Scientist: The target is 8-oxo-dGTP diphosphatase from Akkermansia, and the site is a patch of strands and neighboring loops. The binder is a helical minibinder of 63 residues.

Target sequence: MRRLPAGQSRRTPGQDRTHRLRRPGYGNPHHQPAYPGFSRTMNTLDVCCALIELPAARGPLLLGAKKKTGQSNGLLYEFPGGKVEPGENARHAVIREIREELGCPVFPVRMLTPVRHREPERIIRLIPFLCRLELCALPRPLEHENLGFFSRRTLEELPWAPADRLVLKEWLEEHR

Starting binder: GAAELLHQFINNPEKAPEFLKKAKELLSRGLKGLIPDPDDAMEAISILTLIIQMAEKLIKERQ

The predicted pose of the binder on its target:
């Protein structure tokens, strides 16, 4: 039985769904009308991500996921996650995305500081959650080149996507 | 080490029986005190135990 959390939450404004369907050309701001103000009204896209910790004797390890060749920021590391859907809160979205991408349940324990990253057509708001795995669950690279649990030293050396590096910075400061 | 074995397992979950066997062998060595640094031994034992539990769960789910 598939549950549609967006339908259960009623947080999505019930009246305004057709306006989102009318943005086909709006996503290309360098081709758009002469007013810079249309670019200023670009949507902010909420994207969640999971910082999945694994306890270890020398300090926690953190899961990093290497993006596949040919994707945006391909071969860079990211914290796995994805778009927050209409009517969905970010905490629910991170659980859903990790089950889809890694095939395992996670438990978000707290939110870290969201970061903003400007793209040509939109602003990405990356909403990070510190997470724990379900006991004995094995994360699997269902949509990534590979996964790893990395020490602090290794995390600092990996090539991270730009927004994810800002998220990592907060985590590193908390684990000095 | 144990962390490298975990990375290999994560990225090759279809080989769970092989990782289970290898993790049990390495755990035996760790429990026998064959790892000189106590913190390294404790970390290895913890990670190897986790690999065993993950592999057993995955093998059971495929039955």
């Amino acid at each position: 039985m598939r549950r549609l959390p967006a339908g259960q939450s009623r947080r999505t404004p019930g009246q305004d769904r057709t306006h989102r369907l009318r943005r086909p050309g709006y996503g290309n701001p360098h081709h758009q009308p002469a007013y810079p103000g249309f670019s200023r009204t670009m949507n902010t896209l909420d994207v969640c991500c999971a910082l999945i910790e694994l306890p270890a004797a020398r300090g926690p390890l953190l899961l990093g996921a290497k993006k596949k060749t040919g994707q945006s920021n391909g071969l860079l590391y990211e914290f796995p996650g994805g778009k927050v859907e209409p009517g969905e809160n970010a905490r629910h979205a991170v659980i859903r995305e990790i089950r889809e991408e890694l095939g395992c349940p996670v438990f978000p324990v707290r939110m870290l500081t969201p970061v903003r990253h400007r793209e040509p057509e939109r602003i990405i708001r990356l909403i990070p959650f510190l997470c724990r795995l379900e006991l004995c669950a094995l994360p699997r690279p269902l949509e990534h080149e590979n996964l790893g649990f990395f020490s602090r030293r290794t995390l600092e050396e990996l090539p991270w996507a730009p927004a994810d590096r800002l998220v990592l910075k907060e985590w590193l400061e908390e684990h000095r | 080490g144990a962390a490298e074995l975990l990375h290999q397992f994560i990225n090759n979950p279809e080989k769970a029986p092989e990782f289970l066997k290898k993790a049990k062998e390495l755990l035996s060595r760790g429990l026998k005190g064959l790892i000189p640094d106590p913190d390294d031994a404790m970390e290895a034992i913890s990670i190897l135990t986790l690999i065993i539990q993950m592999a057993e769960k995955l093998i059971k789910e495929r039955q």

Colleague: The target's strands present L54, L61 and N146 through F149, while its loops supply A56 through R58 and L135 through P141. All structures and outcomes here are computed, not measured.

Scientist: Does D40Y, in the binder's third helix, help, hurt or make no difference?

Colleague: It hurts predicted binding badly. Binder D40 forms a salt bridge with target R58, which uncharged tyrosine cannot do. That loss is a plausible cause, but the variant cannot be placed reliably on the target. The starting design remains our template, the best so far.

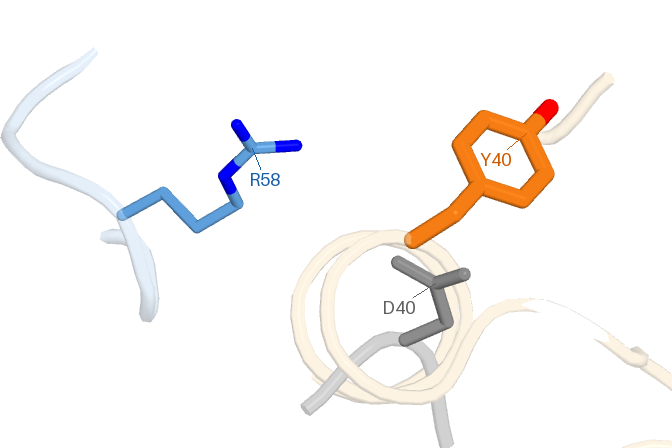
D40Y near target R58, with the old side chain in gray, the new one in orange and target residues in blue. These views use one predicted model apiece and draw its polar contacts as dashes; the text follows the consensus of the predictions, so the two can differ.

Scientist: In which direction does N11L, in the first helix, push binding?

Colleague: Sharply downward, in the prediction. Binder N11 rests against target N146 and hydrogen-bonds to the backbone of target L147. Leucine's side chain cannot make that bond, which this template may depend on, though no dependable pose emerges to check. N11 stays.

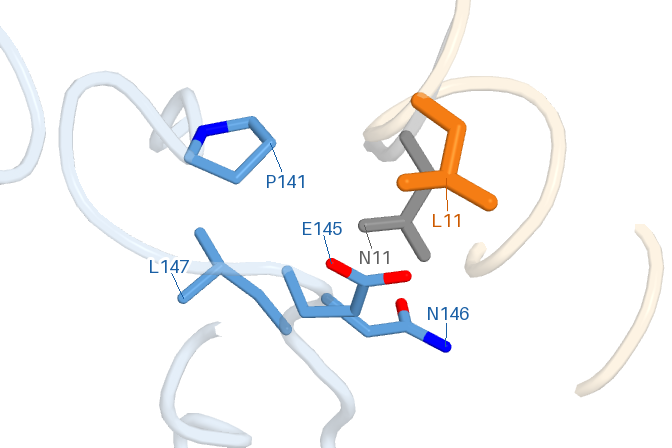
N11L with target P141, E145, N146 and L147.

Scientist: Is binding enhanced by A3L, near the start of that helix?

Colleague: Yes, predicted binding is greatly enhanced. Binder A3 has no lasting target contact, whereas leucine reaches target L61, probably burying more nonpolar surface. Elsewhere, binder K57 gains a hydrogen bond to the backbone of target L135, and binder E43 loses one to that of target R58. A3L enters the template.

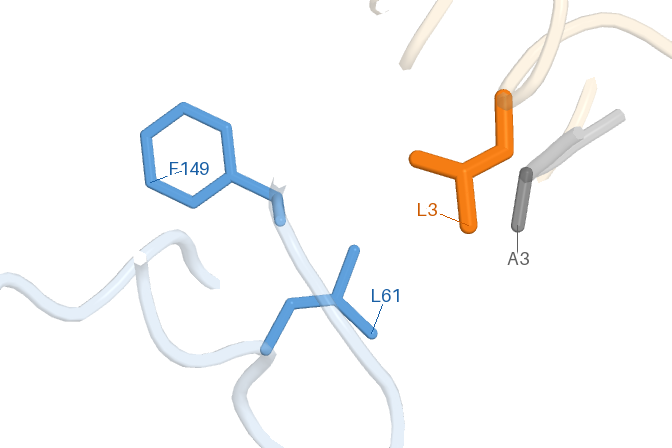
A3L with target L61 and F149.

Scientist: Would I10V+N11W, both in the first helix, make the binder better?

Colleague: Probably not; it is predicted to be far worse. Binder I10 lies against target P139, L147 and F149; the shorter valine meets P141 and L147. Tryptophan touches target P141, E145 and N146 but gives up the backbone bond to L147. New contacts form elsewhere too, apparently without making up for the losses. Neither mutation can be blamed alone, and both are dropped.

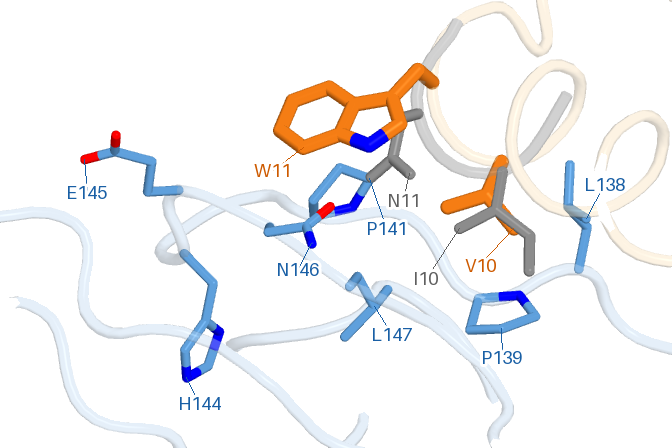
I10V+N11W with target L138, P139, P141 and H144 through L147.

Scientist: Is binding worse or better with H7N+E43D, in the first and third helices?

Colleague: Better, by prediction. Like histidine, binder N7 touches target G148 and bonds to the F149 backbone, though contact with target F150 goes. Binder E43 only grazes the target's A56 to R58 loop, while the shorter aspartate settles against it, hydrogen-bonding to the A57 and R58 backbone. Binder L3 also reaches target F149, and binder D39 reaches target A57. A closer fit at the loop may contribute, but the two mutations are not tested separately. Both join the template.

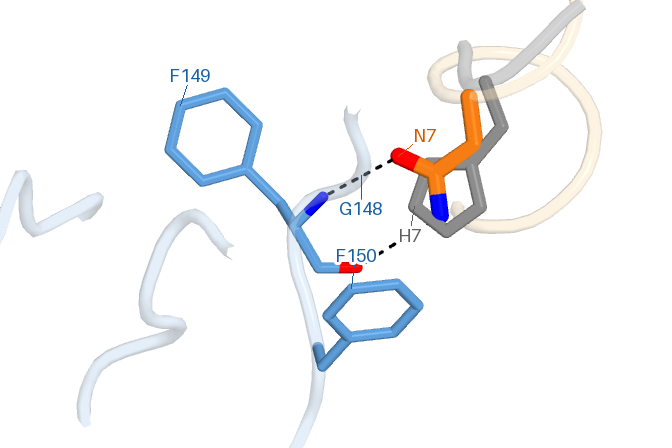
H7N with target G148, F149 and F150.

Scientist: Does Q53M, in the third helix, reduce binding?

Colleague: No, predicted binding holds. Glutamine and methionine are similar in length and both lean on target C136, so a greasier side chain seems to add little. The template keeps Q53.

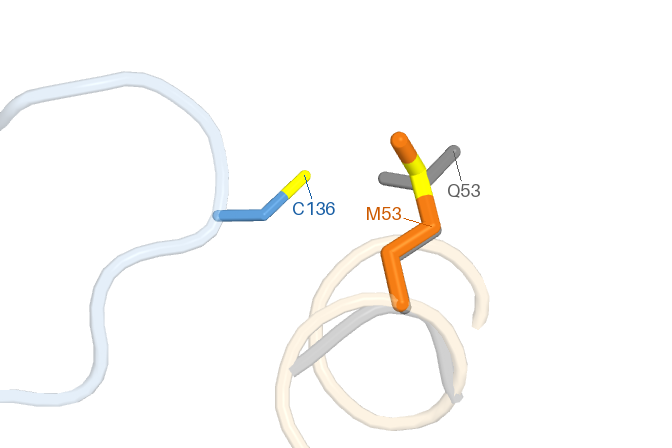
Q53M with target C136.

Scientist: How would you rate K21A, in the second helix?

Colleague: Neutral, as modelled. Neither side chain keeps contact with the target. Binder K57 regains its bond to the target L135 backbone, lost with H7N+E43D, but without evident benefit. K21 stays.

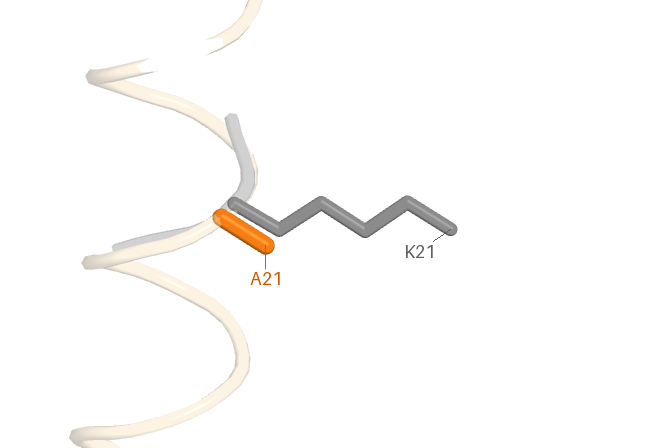
K21A, with no target residue close enough to draw.

Scientist: Which way does L48G, in the third helix, push binding?

Colleague: Upward, in the prediction. Neither residue steadily touches the target, and glycine usually destabilizes helices, so direct contacts don't explain it. A subtle adjustment of the binder is possible: its D39 gains a salt bridge to target R58, its M42 meets target A57, and its L6 meets target F149. Meanwhile, binder D43 loses its bond to the target R58 backbone, and binder K57 its salt bridge to target E134. L48G is carried forward.

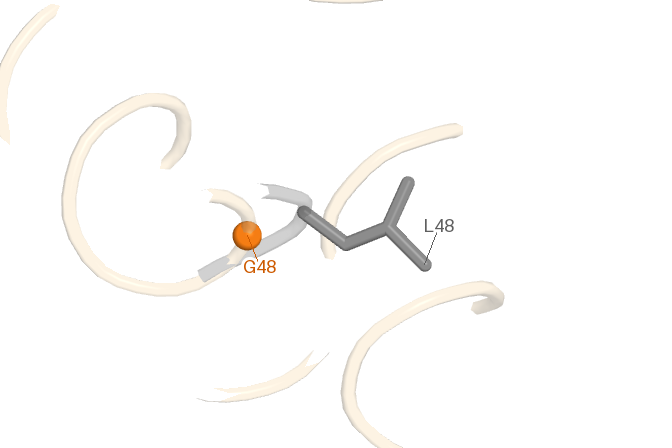
L48G, with no target residue close enough to draw.

Scientist: Is binding enhanced by going back to alanine with L3A?

Colleague: No, predicted binding is essentially unaltered. Leucine covers target L61 and F149, while alanine just brushes L61. Given the large effect of A3L earlier, contacts acquired since may now share the load, and binder I47 also picks up target L54 in this variant. The template retains L3.

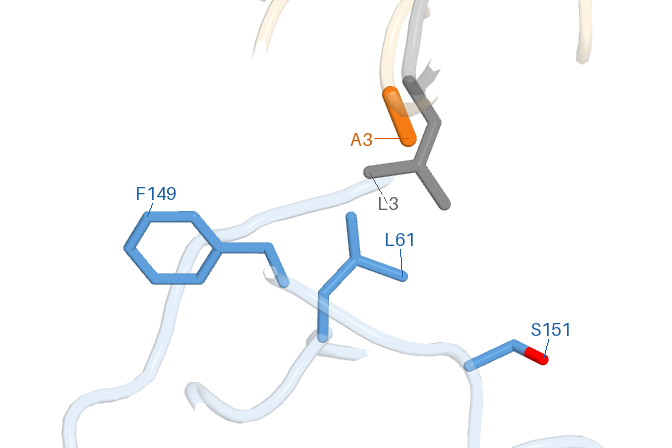
L3A with target L61, F149 and S151.

Scientist: Would N7Y make the binder better?

Colleague: Probably not; it looks far worse in the prediction. Asparagine's contact with target G148 and bond to the F149 backbone disappear, tyrosine finds no stable partner, and the binder shifts. Histidine and asparagine both make that bond, so tyrosine may be too long or bulky to do so. N7 stays.

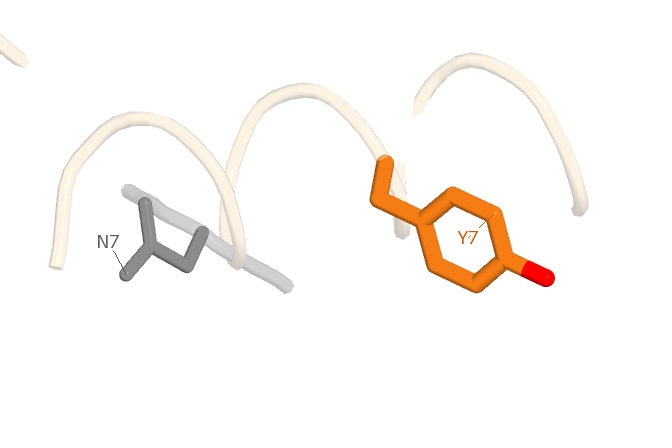
N7Y, with the old binder laid onto the new pose and no target residue close enough to draw.

Scientist: Is binding worse or better with L58M, late in the binder's third helix?

Colleague: Neither; computed binding is about the same. Both side chains rest on target L138, which seems to accept either nonpolar partner. The template is unchanged.

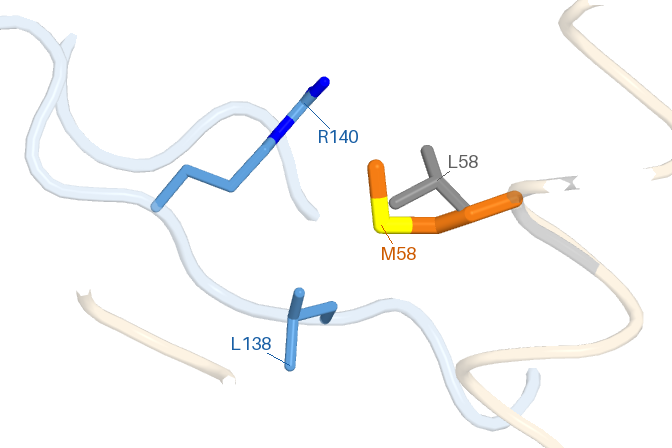
L58M with target L138 and R140.

Scientist: Does N11L reduce binding on the current template?

Colleague: No, this time predicted binding holds. Leucine loses the backbone bond to target L147 and only skims P141, N146 and L147. The same mutation is very damaging in the starting design, so the improved interface may be able to spare a bond the original needs. N11 is still kept.

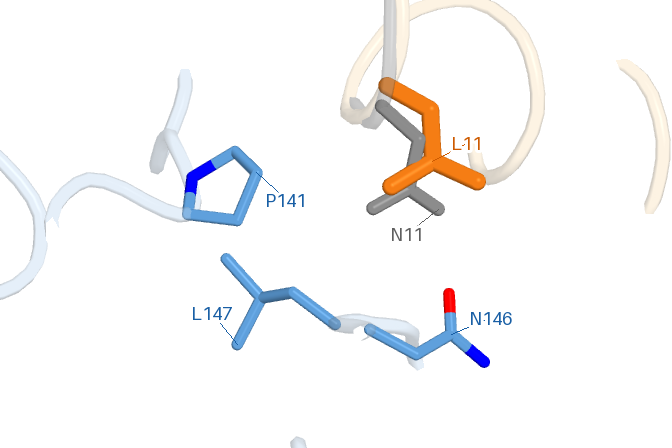
N11L with target P141, N146 and L147.

Scientist: Rate G30A, in the second helix: helpful, harmful or neutral?

Colleague: Neutral, by prediction. Alanine generally suits helices better than glycine, but neither engages the target here. G30 stays.

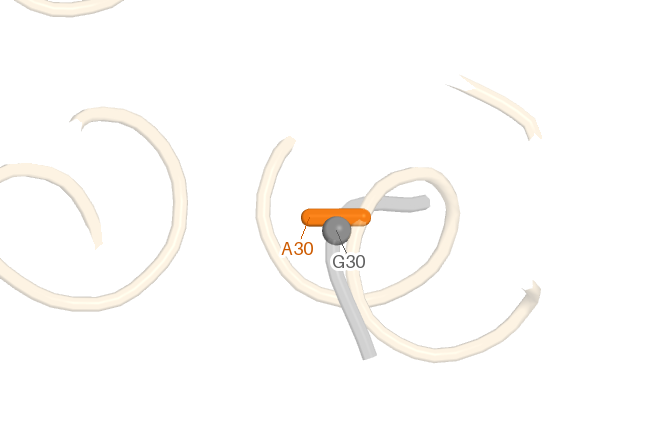
G30A, with no target residue close enough to draw.

Scientist: In which direction does K32R+M42K push binding?

Colleague: Nowhere; predicted binding stays put. Binder position 32, in the second helix, remains positive and without a steady target partner. In the third helix, K42 lies against target A57 as methionine does, presumably using its hydrocarbon stem. Neither mutation is adopted.

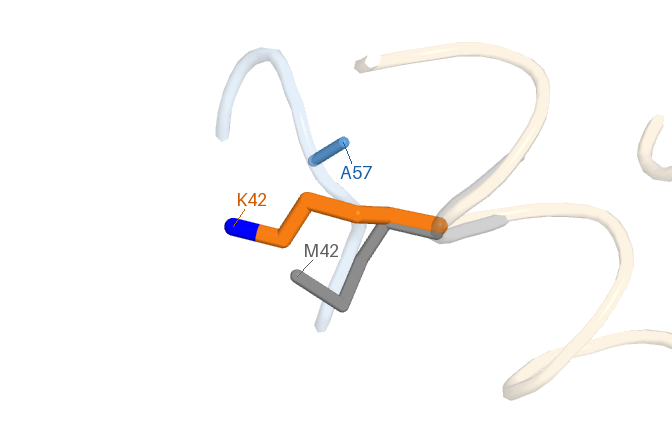
M42K with target A57.

Scientist: Is binding enhanced by L6W, in the first helix?

Colleague: No, it is predicted to be diminished. Binder L6 touches target F149, and tryptophan adds target L54 and L138. However, binder I10, L50 and Q53 lose their respective contacts with target P139, L54 and C136. The large ring may gain its contacts by crowding out its neighbors. L6 stays.

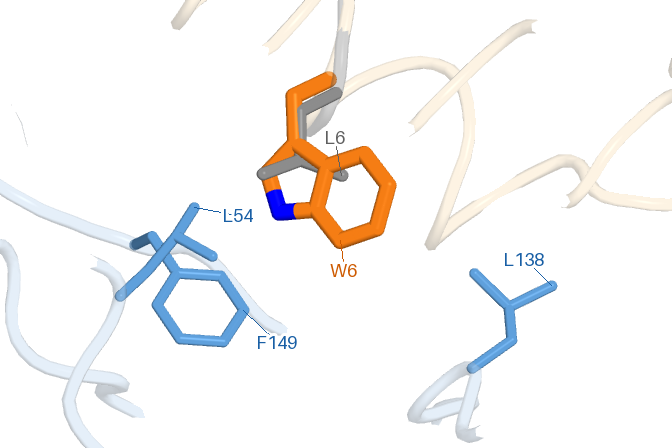
L6W with target L54, L138 and F149.

Scientist: Would L20Q+I45R, in the second and third helices, make the binder better?

Colleague: Probably not; it looks unchanged in the prediction. Both positions become polar, and neither holds a target contact before or after. Binder K57 trades contact with target A137 for a salt bridge to target E134. The template stands.

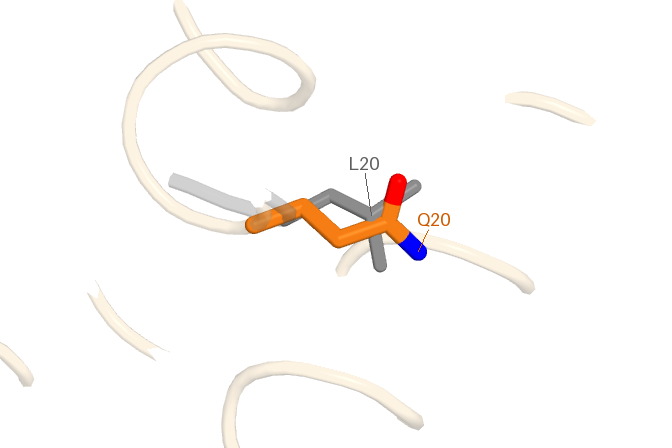
L20Q, with no target residue close enough to draw.

Scientist: Which design ranks best overall?

Colleague: The one carrying A3L+H7N+E43D+L48G. It is predicted to bind far better than the start, with a confidently modelled interface.

Its sequence: GALELLNQFINNPEKAPEFLKKAKELLSRGLKGLIPDPDDAMDAISIGTLIIQMAEKLIKERQ

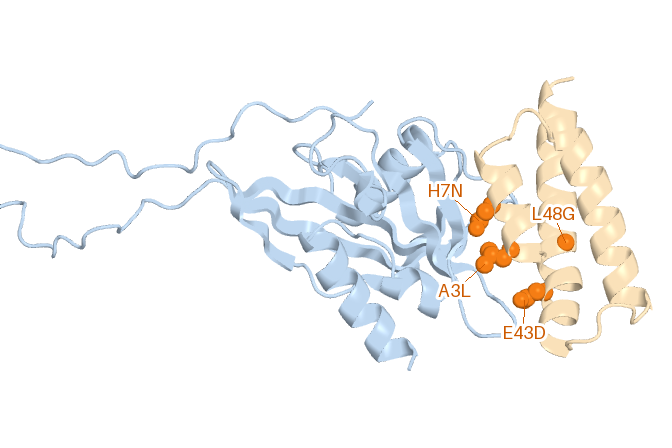
The final complex, with the target in pale blue, the binder in pale orange and side chains that differ from the start as orange spheres.

Scientist: So what does this target want from a binder?

Colleague: Along the target's N146 to F149 strand, the predictions favor compact polar side chains that bond to backbone, as binder N7 and N11 do. Around these they favor nonpolar packing: binder L3, L6, F9 and I10 over target L61, L138, P139, L147 and F149, and binder L50, M54 and L58 over target L54 and C136 through L138. At the target's A57 and R58 loop they favor acidic residues, with binder D37, D39 and D40 pairing with the arginine and D43 bonding to backbone. Glycine at binder position 48 is favored too, for unclear reasons.

They argue against tyrosine at binder positions 7 and 40, tryptophan at 6, and I10V+N11W. They also suggest caution in giving up binder L3 or N11, since each is dispensable in the improved template yet matters greatly in the starting background.